# Nanobody variants against the toxin Doc

The target was the toxin Doc from a bacterium of the PVC group. Its binding site was a mostly helical surface, largely near the C-terminal end of the sequence, where acidic side chains mingled with hydrophobic ones.

Target sequence: MKEPRWITPAVIHAMHEELLARFGGLSGVRDEGMLASALGSPKKSFAYKGSSLYEQAADYAVGIVKNHPFVDGNKRTGFMAAYVFLLANGKNFSTTEEAVVLQTLSLAAGEISGAEYALWLEDSCE

Starting nanobody: DVQLVESGGGLVQPGGSLRLSCAASGFTSSTRSMGWFRQAPGKEREFIGAILLSKDSTFYAVSVKGRFTISRDNSKNTLYLQMNSLRPEDTAVYYCAAREPSRSSPPIYFHYWGQGTLVTVSS

Computed backbone of the complex, before any changes:
């Protein structure tokens, strides 16, 4: 199994800054430990559980959306991390903006699990 | 038009195994995924796992991963749930469900549901 291209700290910070510039919100990391955990979780899942790319993408989203490592923009940044991870690893994600909002809000509210989010991510890829 | 009928439920001892079947009819090429849910007395319905039909990719809730396996027999339009290392907390009515295309849909939504089959894990 080829190791995926992982989201780096530089990339996640650049994403977060761009999303705040576009949509507003306060800058900053609320919890550096949670951010580090969110970036490490997909790597651990790959190494120890044999997770799929889609489960790894969902791990990024769960770690950011549910644990709030940033002051603001956690939902948008969490989705964007999953999206960019899939794109960087050769997957063509395509869906509606409405679906992105609704699925990510449902994840944030605990209405769907990370496994269901991963299912949605793969269903949305070509 | 899609109809789902579960079977294979029953009484089983802790540590035992059971295989549930879901016979599907009226399946169309637009059906995207099939899955299993369960509902224990007094609890909300819980997602167990699903298979994405176009890719044969499977997804499992953390509570059952490693113990339960979803598979299908395309020639018979049948979905299976193999349940191993059963525990008393696995006692529930198990439902088969099917989902249509969701590109513009709200959160994961299964449109078709079977009537359920009871699994009791008890000594």
């Amino acid at each position: 199994m080829k190791e995926p291209r992982w989201i780096t700290p530089a990339v996640i910070h650049a994403m977060h800054e761009e999303l705040l510039a576009r949509f507003g919100g306060l800058s900053g990391v609320r919890d550096e430990g949670m951010l580090a955990s969110a970036l490490g979780s997909p790597k651990k899942s790959f190494a120890y559980k044999g997770s799929s790319l889609y489960e790894q993408a969902a791990d990024y989203a769960v770690g950011i959306v549910k644990n709030h490592p940033f002051v603001d923009g956690n939902k948008r940044t969490g989705f964007m991390a999953a999206y960019v991870f899939l794109l960087a690893n050769g997957k063509n994600f395509s869906t509606t903006e409405e679906a992105v909002v609704l699925q990510t809000l449902s994840l944030a509210a605990g209405e769907i699990s990370g496994a269901e989010y991963a299912l949605w991510l793969e269903d949305s890829c070509e | 038009d899609v109809q789902l009928v579960e079977s294979g439920g029953g009484l089983v001892q802790p540590g035992g195994s059971l295989r549930l079947s879901c016979a599907a009819s009226g399946f169309t090429s637009s059906t995207r995924s099939m899955g299993w849910f369960r509902q224990a007395p007094g609890k909300e319905r819980e997602f167990i796992g699903a298979i994405l039909l176009s890719k044969d990719s499977t997804f499992y809730a953390v509570s059952v991963k490693g113990r339960f396996t979803i598979s299908r027999d395309n020639s018979k339009n049948t979905l299976y749930l193999q349940m191993n290392s059963l525990r008393p907390e696995d006692t529930a009515v198990y439902y088969c469900a099917a989902r249509e295309p969701s590109r513009s849909s709200p959160p994961i939504y299964f449109h078709y549901w079977g009537q359920g089959t009871l699994v009791t894990v008890s000594s």

The binding effects and structures described here were inferred by computation, not observed. Numbering is sequential along each chain and follows no antibody scheme. Each design was compared with the baseline, the best design up to that point, and only swaps that beat it were kept.

## 1. R32Y

R32Y replaced Arg32 in the binder's CDR1 loop, which had formed a salt bridge with target Asp123 and hydrogen-bonded to its backbone. The design ranked far lower. It had no reliable pose, probably because tyrosine lacks the charge to pair with aspartate.

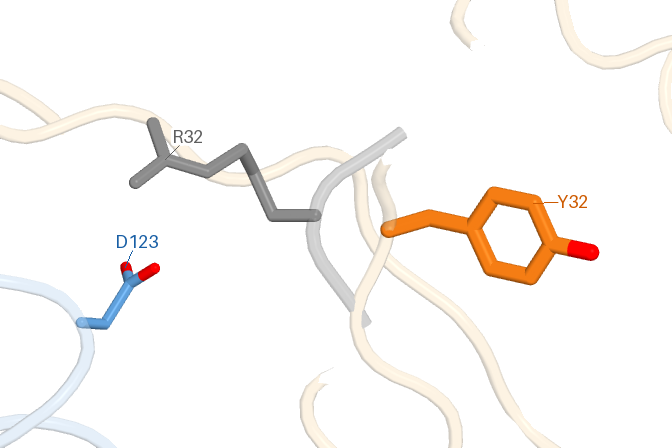
R32Y near target Asp123, with the old side chain gray, the new one orange and the target blue. Throughout, dashed lines are the polar contacts of just the one model drawn; the text follows the consensus of the predictions, so the two can differ.

## 2. S105R

S105R altered Ser105 in CDR3, which had no persistent contact with Doc. Computed binding went up, and this design became the baseline. Arg105 made no persistent contact either, so contacts did not explain the gain, although attraction to the acidic site may have contributed.

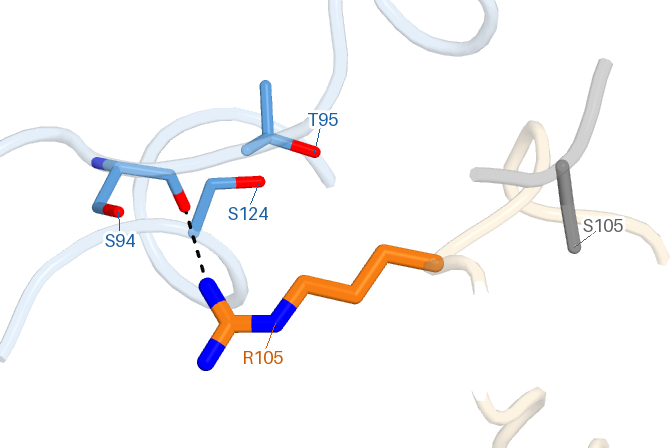
S105R near target Ser94, Thr95 and Ser124, with the old binder overlaid on the new pose.

## 3. L52I and S57F

L52I and S57F changed CDR2, where Leu52 had rested against target Leu119, Glu122 and Asp123, and Ser57 had hydrogen-bonded to that glutamate. The modelled interface deteriorated sharply, leaving no dependable pose. Altered branching, or a bulky ring in place of a hydroxyl, could have been responsible.

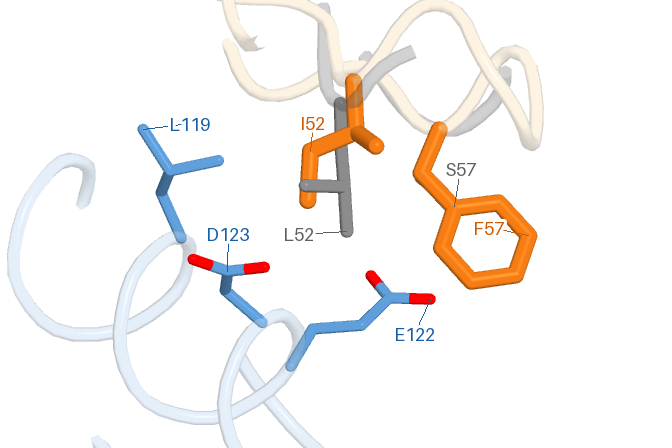
L52I and S57F overlaid on the baseline pose, near target Leu119, Glu122 and Asp123.

## 4. L52H and R105S

L52H replaced the leucine lying against target Leu119, Glu122 and Asp123, while R105S removed an arginine without lasting contacts. The pair was far inferior by the score, and its placement was uncertain. A polar ring may have fitted poorly in leucine's place, but the reversion could also have contributed.

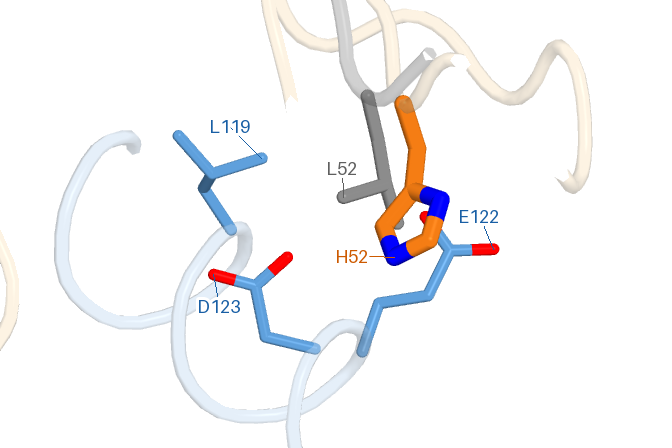
L52H near target Leu119, Glu122 and Asp123.

## 5. S33R

S33R enlarged Ser33 in CDR1, which had only grazed target Leu119. Computed binding went down steeply, and no clear pose emerged. Arginine was probably too large for this spot, despite the acidic residues nearby.

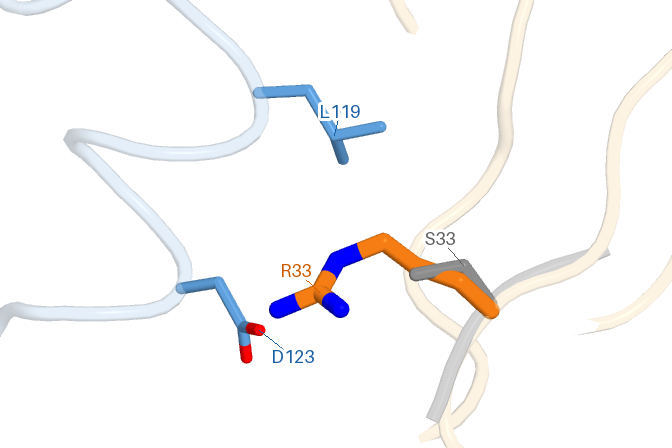
S33R overlaid on the baseline pose, near target Leu119 and Asp123.

## 6. P106Y and I108N

P106Y and I108N changed CDR3. Pro106 had no regular partner, whereas Ile108 had touched target Leu119 and Trp120 and used its backbone to hydrogen-bond to target Gln103. The design ranked higher, and both swaps entered the baseline.

Tyr106 now lay against target Leu102. Asn108 hydrogen-bonded to target Gln103 and to the backbone of target Glu116, a residue it also packed against. Added hydrophobic burial, new polar bonds or both may have helped.

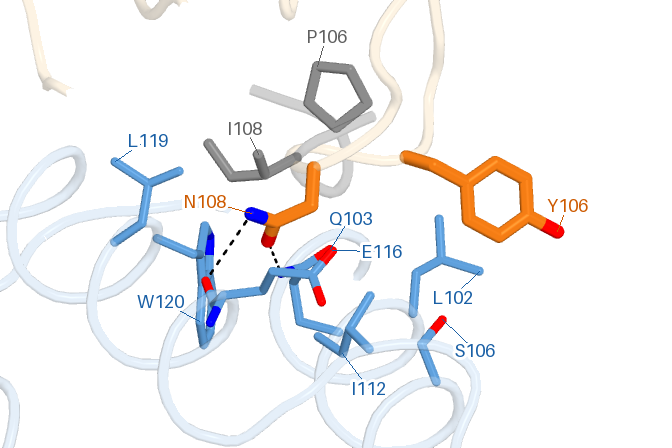
P106Y and I108N near target Leu102, Gln103, Glu116, Leu119 and Trp120.

## 7. R99Y

R99Y replaced Arg99 in CDR3, a second salt-bridge partner of target Asp123. The swap was expected to reduce affinity greatly. The nanobody could not be placed reliably, suggesting that Arg32 alone did not suffice at this aspartate.

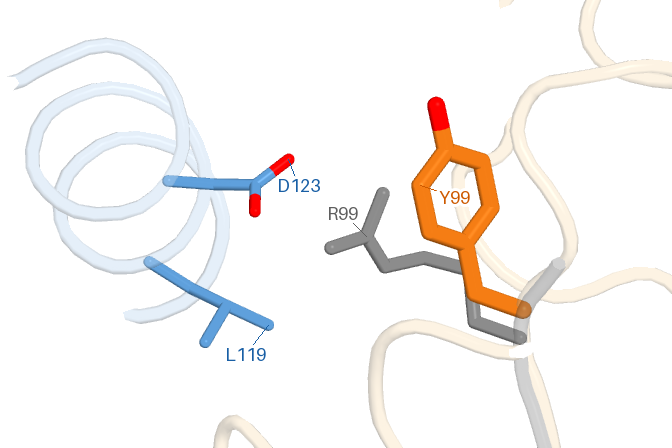
R99Y near target Leu119 and Asp123.

## 8. F59M and P107N

F59M replaced the CDR2 ring covering target Ala118, Leu119 and Glu122, and P107N replaced the CDR3 proline against target Ala99, Gln103 and Trp120. Together they ranked far lower, with no trustworthy pose. Lost aromatic packing or a more flexible loop might have been the cause.

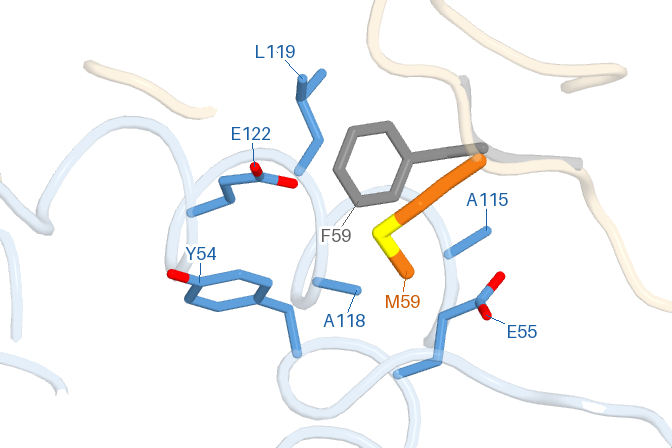
F59M overlaid on the baseline pose, near target Ala118, Leu119 and Glu122.

## 9. S33V and N108Y

S33V changed the serine that brushed target Leu119, and N108Y changed the asparagine bonded to target Gln103 and Glu116. The modelled interface deteriorated severely, and the pose became uncertain. Either larger side chain could have crowded the site.

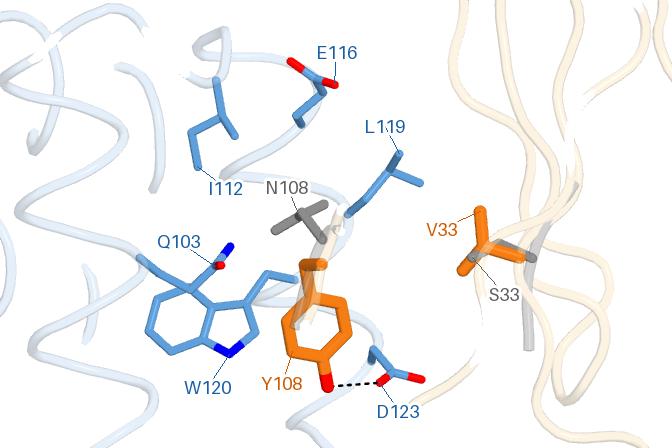
S33V and N108Y near target Gln103, Glu116, Leu119 and Asp123.

## 10. K55A and Y106R

K55A shortened Lys55 in CDR2, which had leaned on target Glu122 and hydrogen-bonded to the target backbone there and at Cys125. Y106R replaced the ring against target Leu102. Computed binding went far down, without a credible pose. Alanine cannot make lysine's side-chain bonds, and arginine may have suited leucine poorly, but the effects were not separated.

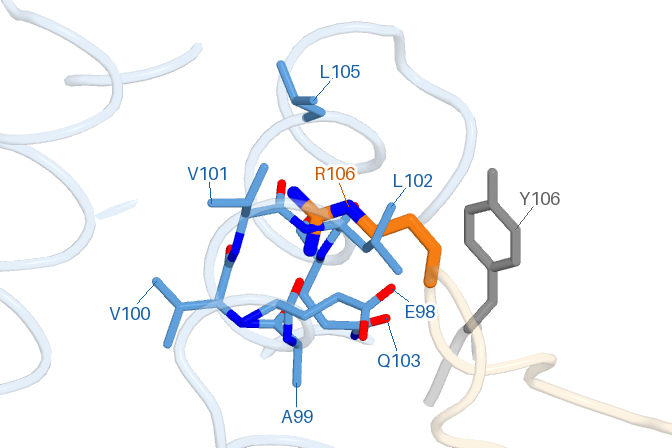
Y106R overlaid on the baseline pose, near target Glu98, Ala99 and Leu102.

## 11. R32F

R32F put phenylalanine in place of the CDR1 arginine paired with target Asp123. This design was far inferior by the score. Phe32 found no stable partner and the pose shifted, parting binder Leu52 from target Leu119 and binder Pro107 from target Ala99 and Gln103. The salt bridge apparently helped to orient the whole nanobody.

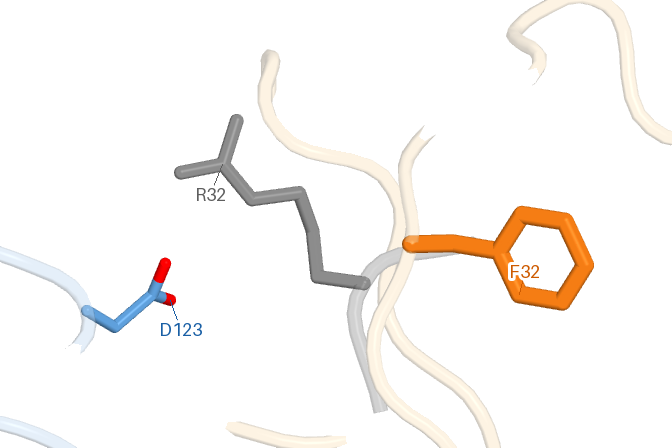
R32F near target Asp123.

## 12. Y106E

Y106E exchanged the tyrosine resting on target Leu102 for glutamate. The design ranked lower. Glu106 hardly reached that leucine, and its negative charge probably suited neither the hydrophobic contact nor the acidic surroundings.

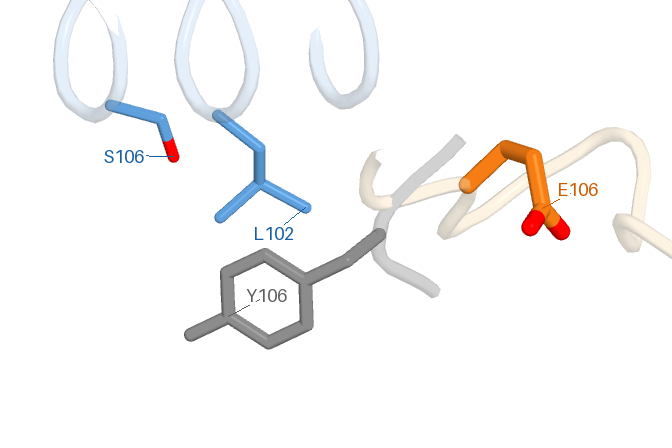
Y106E near target Leu102 and Ser106.

## 13. F59I and R105L

F59I removed the ring over target Ala118, Leu119 and Glu122. R105L removed an arginine that, in this baseline, formed a salt bridge with target Glu98. The pair was expected to reduce affinity.

Ile59 traded target Glu122 for Ala115, and binder Ala50 reached target Leu119, but Leu105 had no lasting contact. The cost could have come from the altered packing, the missing salt bridge or both.

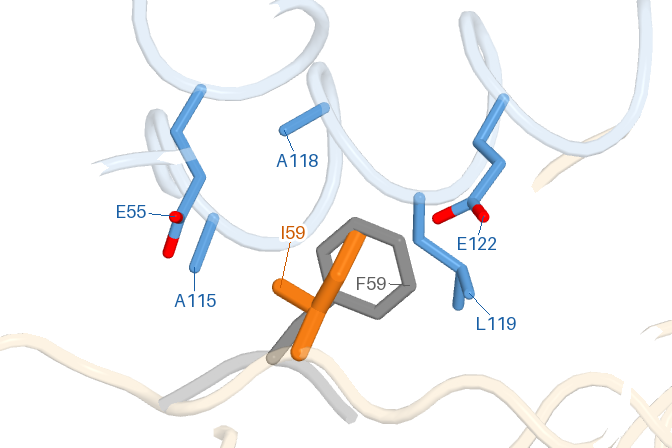
F59I near target Ala115, Ala118, Leu119 and Glu122.

## 14. F59M

F59M, this time alone, replaced the phenylalanine on target Ala118, Leu119 and Glu122. It ranked far lower. Met59 touched target Glu55 instead of Glu122, and binder Pro107 lost target Trp120. New packing by binder Arg32 and Ala50, on target Asp123 and Leu119 respectively, did not compensate. A flat, rigid ring seemed to fit this patch better than either aliphatic chain.

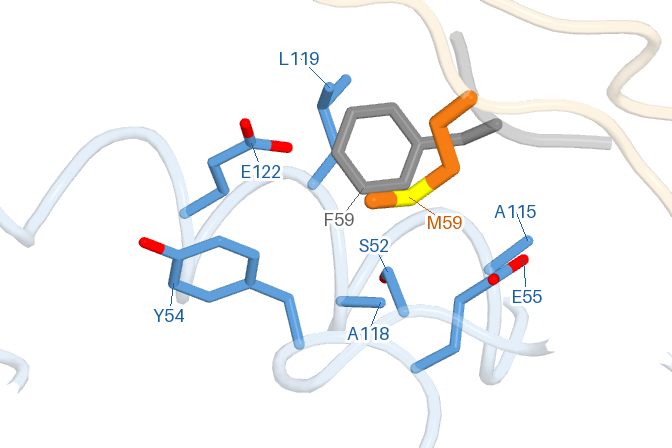
F59M near target Glu55, Ala118, Leu119 and Glu122.

## 15. N108H

N108H replaced the asparagine that had hydrogen-bonded to target Gln103 and the backbone of target Glu116. The modelled interface improved, making this the baseline. His108 gave up those Glu116 contacts but bonded to target Gln103 through both backbone and side chain, and nestled against that residue and target Ile112. Its compact ring probably helped by combining hydrogen bonding with a packing surface.

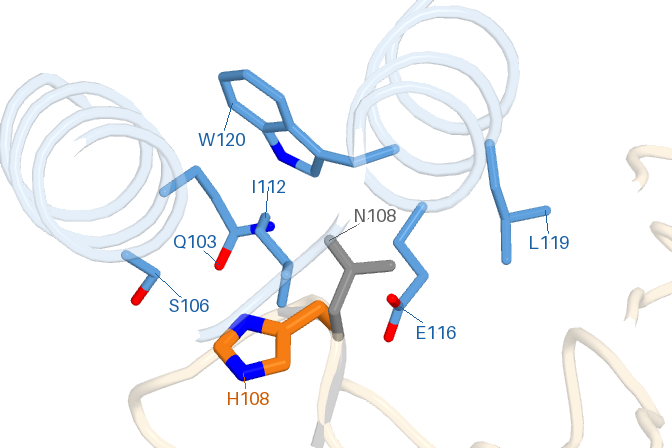
N108H near target Gln103, Ile112 and Glu116.

## 16. L52F

L52F enlarged the leucine seated among target Leu119, Glu122 and Asp123. Computed binding went down sharply, and no reliable pose remained. Since phenylalanine is also hydrophobic, size and shape probably mattered here, consistent with the isoleucine and histidine designs.

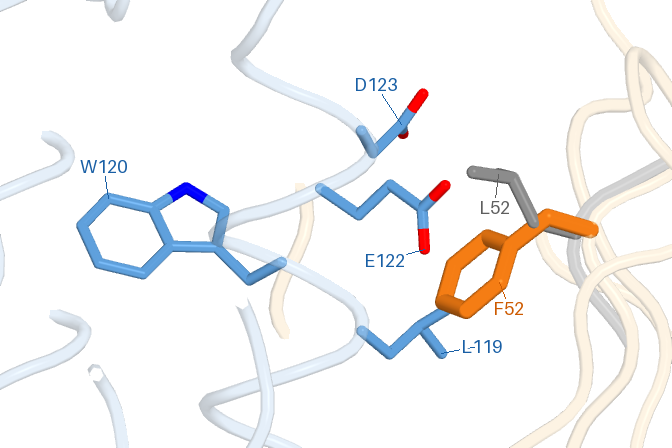
L52F overlaid on the baseline pose, near target Leu119, Glu122 and Asp123.

## 17. R32N

R32N replaced the CDR1 arginine that packed and paired with target Asp123. The design ranked far lower. Asn32 hydrogen-bonded to the aspartate, but binder Tyr106 lost target Leu102, binder Pro107 lost target Trp120, and binder His108 lost its backbone bond to target Gln103. A short, neutral donor apparently could not replace arginine's reach and charge.

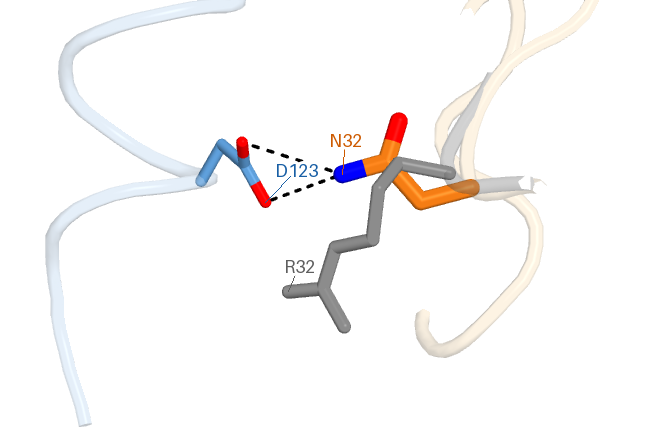
R32N near target Asp123.

## 18. R99H

R99H replaced the CDR3 arginine that lay against target Asp123 in a salt bridge. The modelled interface deteriorated greatly, with no convincing pose. Histidine is short and mostly uncharged at neutral pH, so, like tyrosine, it probably could not sustain the pairing.

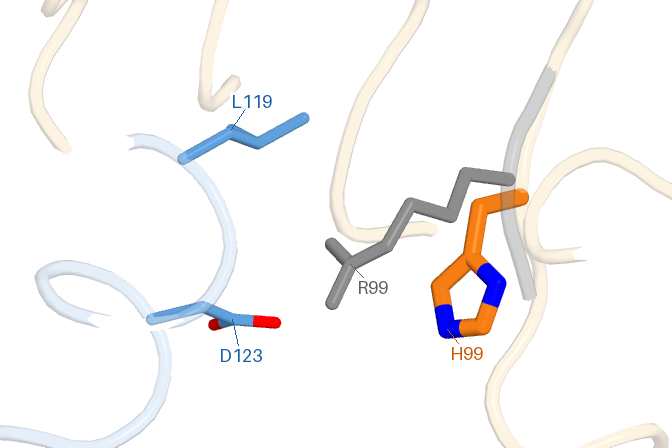
R99H overlaid on the baseline pose, near target Leu119 and Asp123.

## The resulting design

Design 15 was the best overall. It differed from the start by S105R, P106Y and I108H, ranked far higher, and had a confidently predicted interface.

Final nanobody: DVQLVESGGGLVQPGGSLRLSCAASGFTSSTRSMGWFRQAPGKEREFIGAILLSKDSTFYAVSVKGRFTISRDNSKNTLYLQMNSLRPEDTAVYYCAAREPSRSRYPHYFHYWGQGTLVTVSS

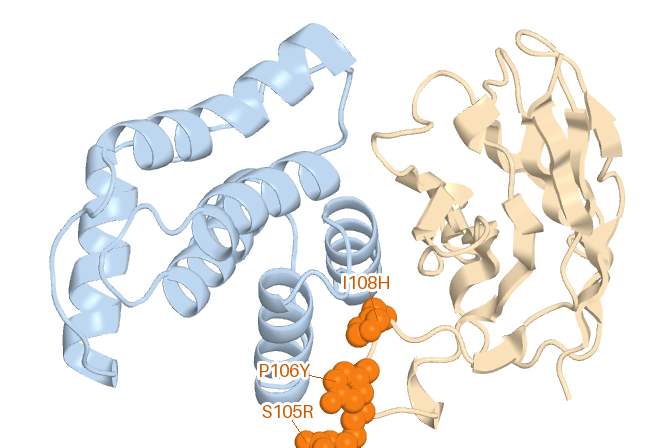
The final complex, with Doc pale blue, the nanobody pale orange and side chains that differ from the start as orange spheres.

## What Doc wants from a binder

The predictions favored arginines at binder positions 32 and 99, both paired with target Asp123, and Leu52 and Phe59 fitted over target Leu119 and Glu122. Binder Lys55 and Ser57 added hydrogen bonds around that glutamate, although neither was changed alone. Framework Phe47 and Lys65 contacted target Glu116 and Glu55, respectively, and were never varied.

In CDR3, the favored arrangement placed Arg105 by target Glu98, Tyr106 on target Leu102, Pro107 against target Trp120, and a compact polar ring, His108, at target Gln103 and Ile112.

The predictions argued against neutralizing binder positions 32 or 99, reshaping Leu52, removing the ring at 59, adding bulk at 33 or placing an acid at 106.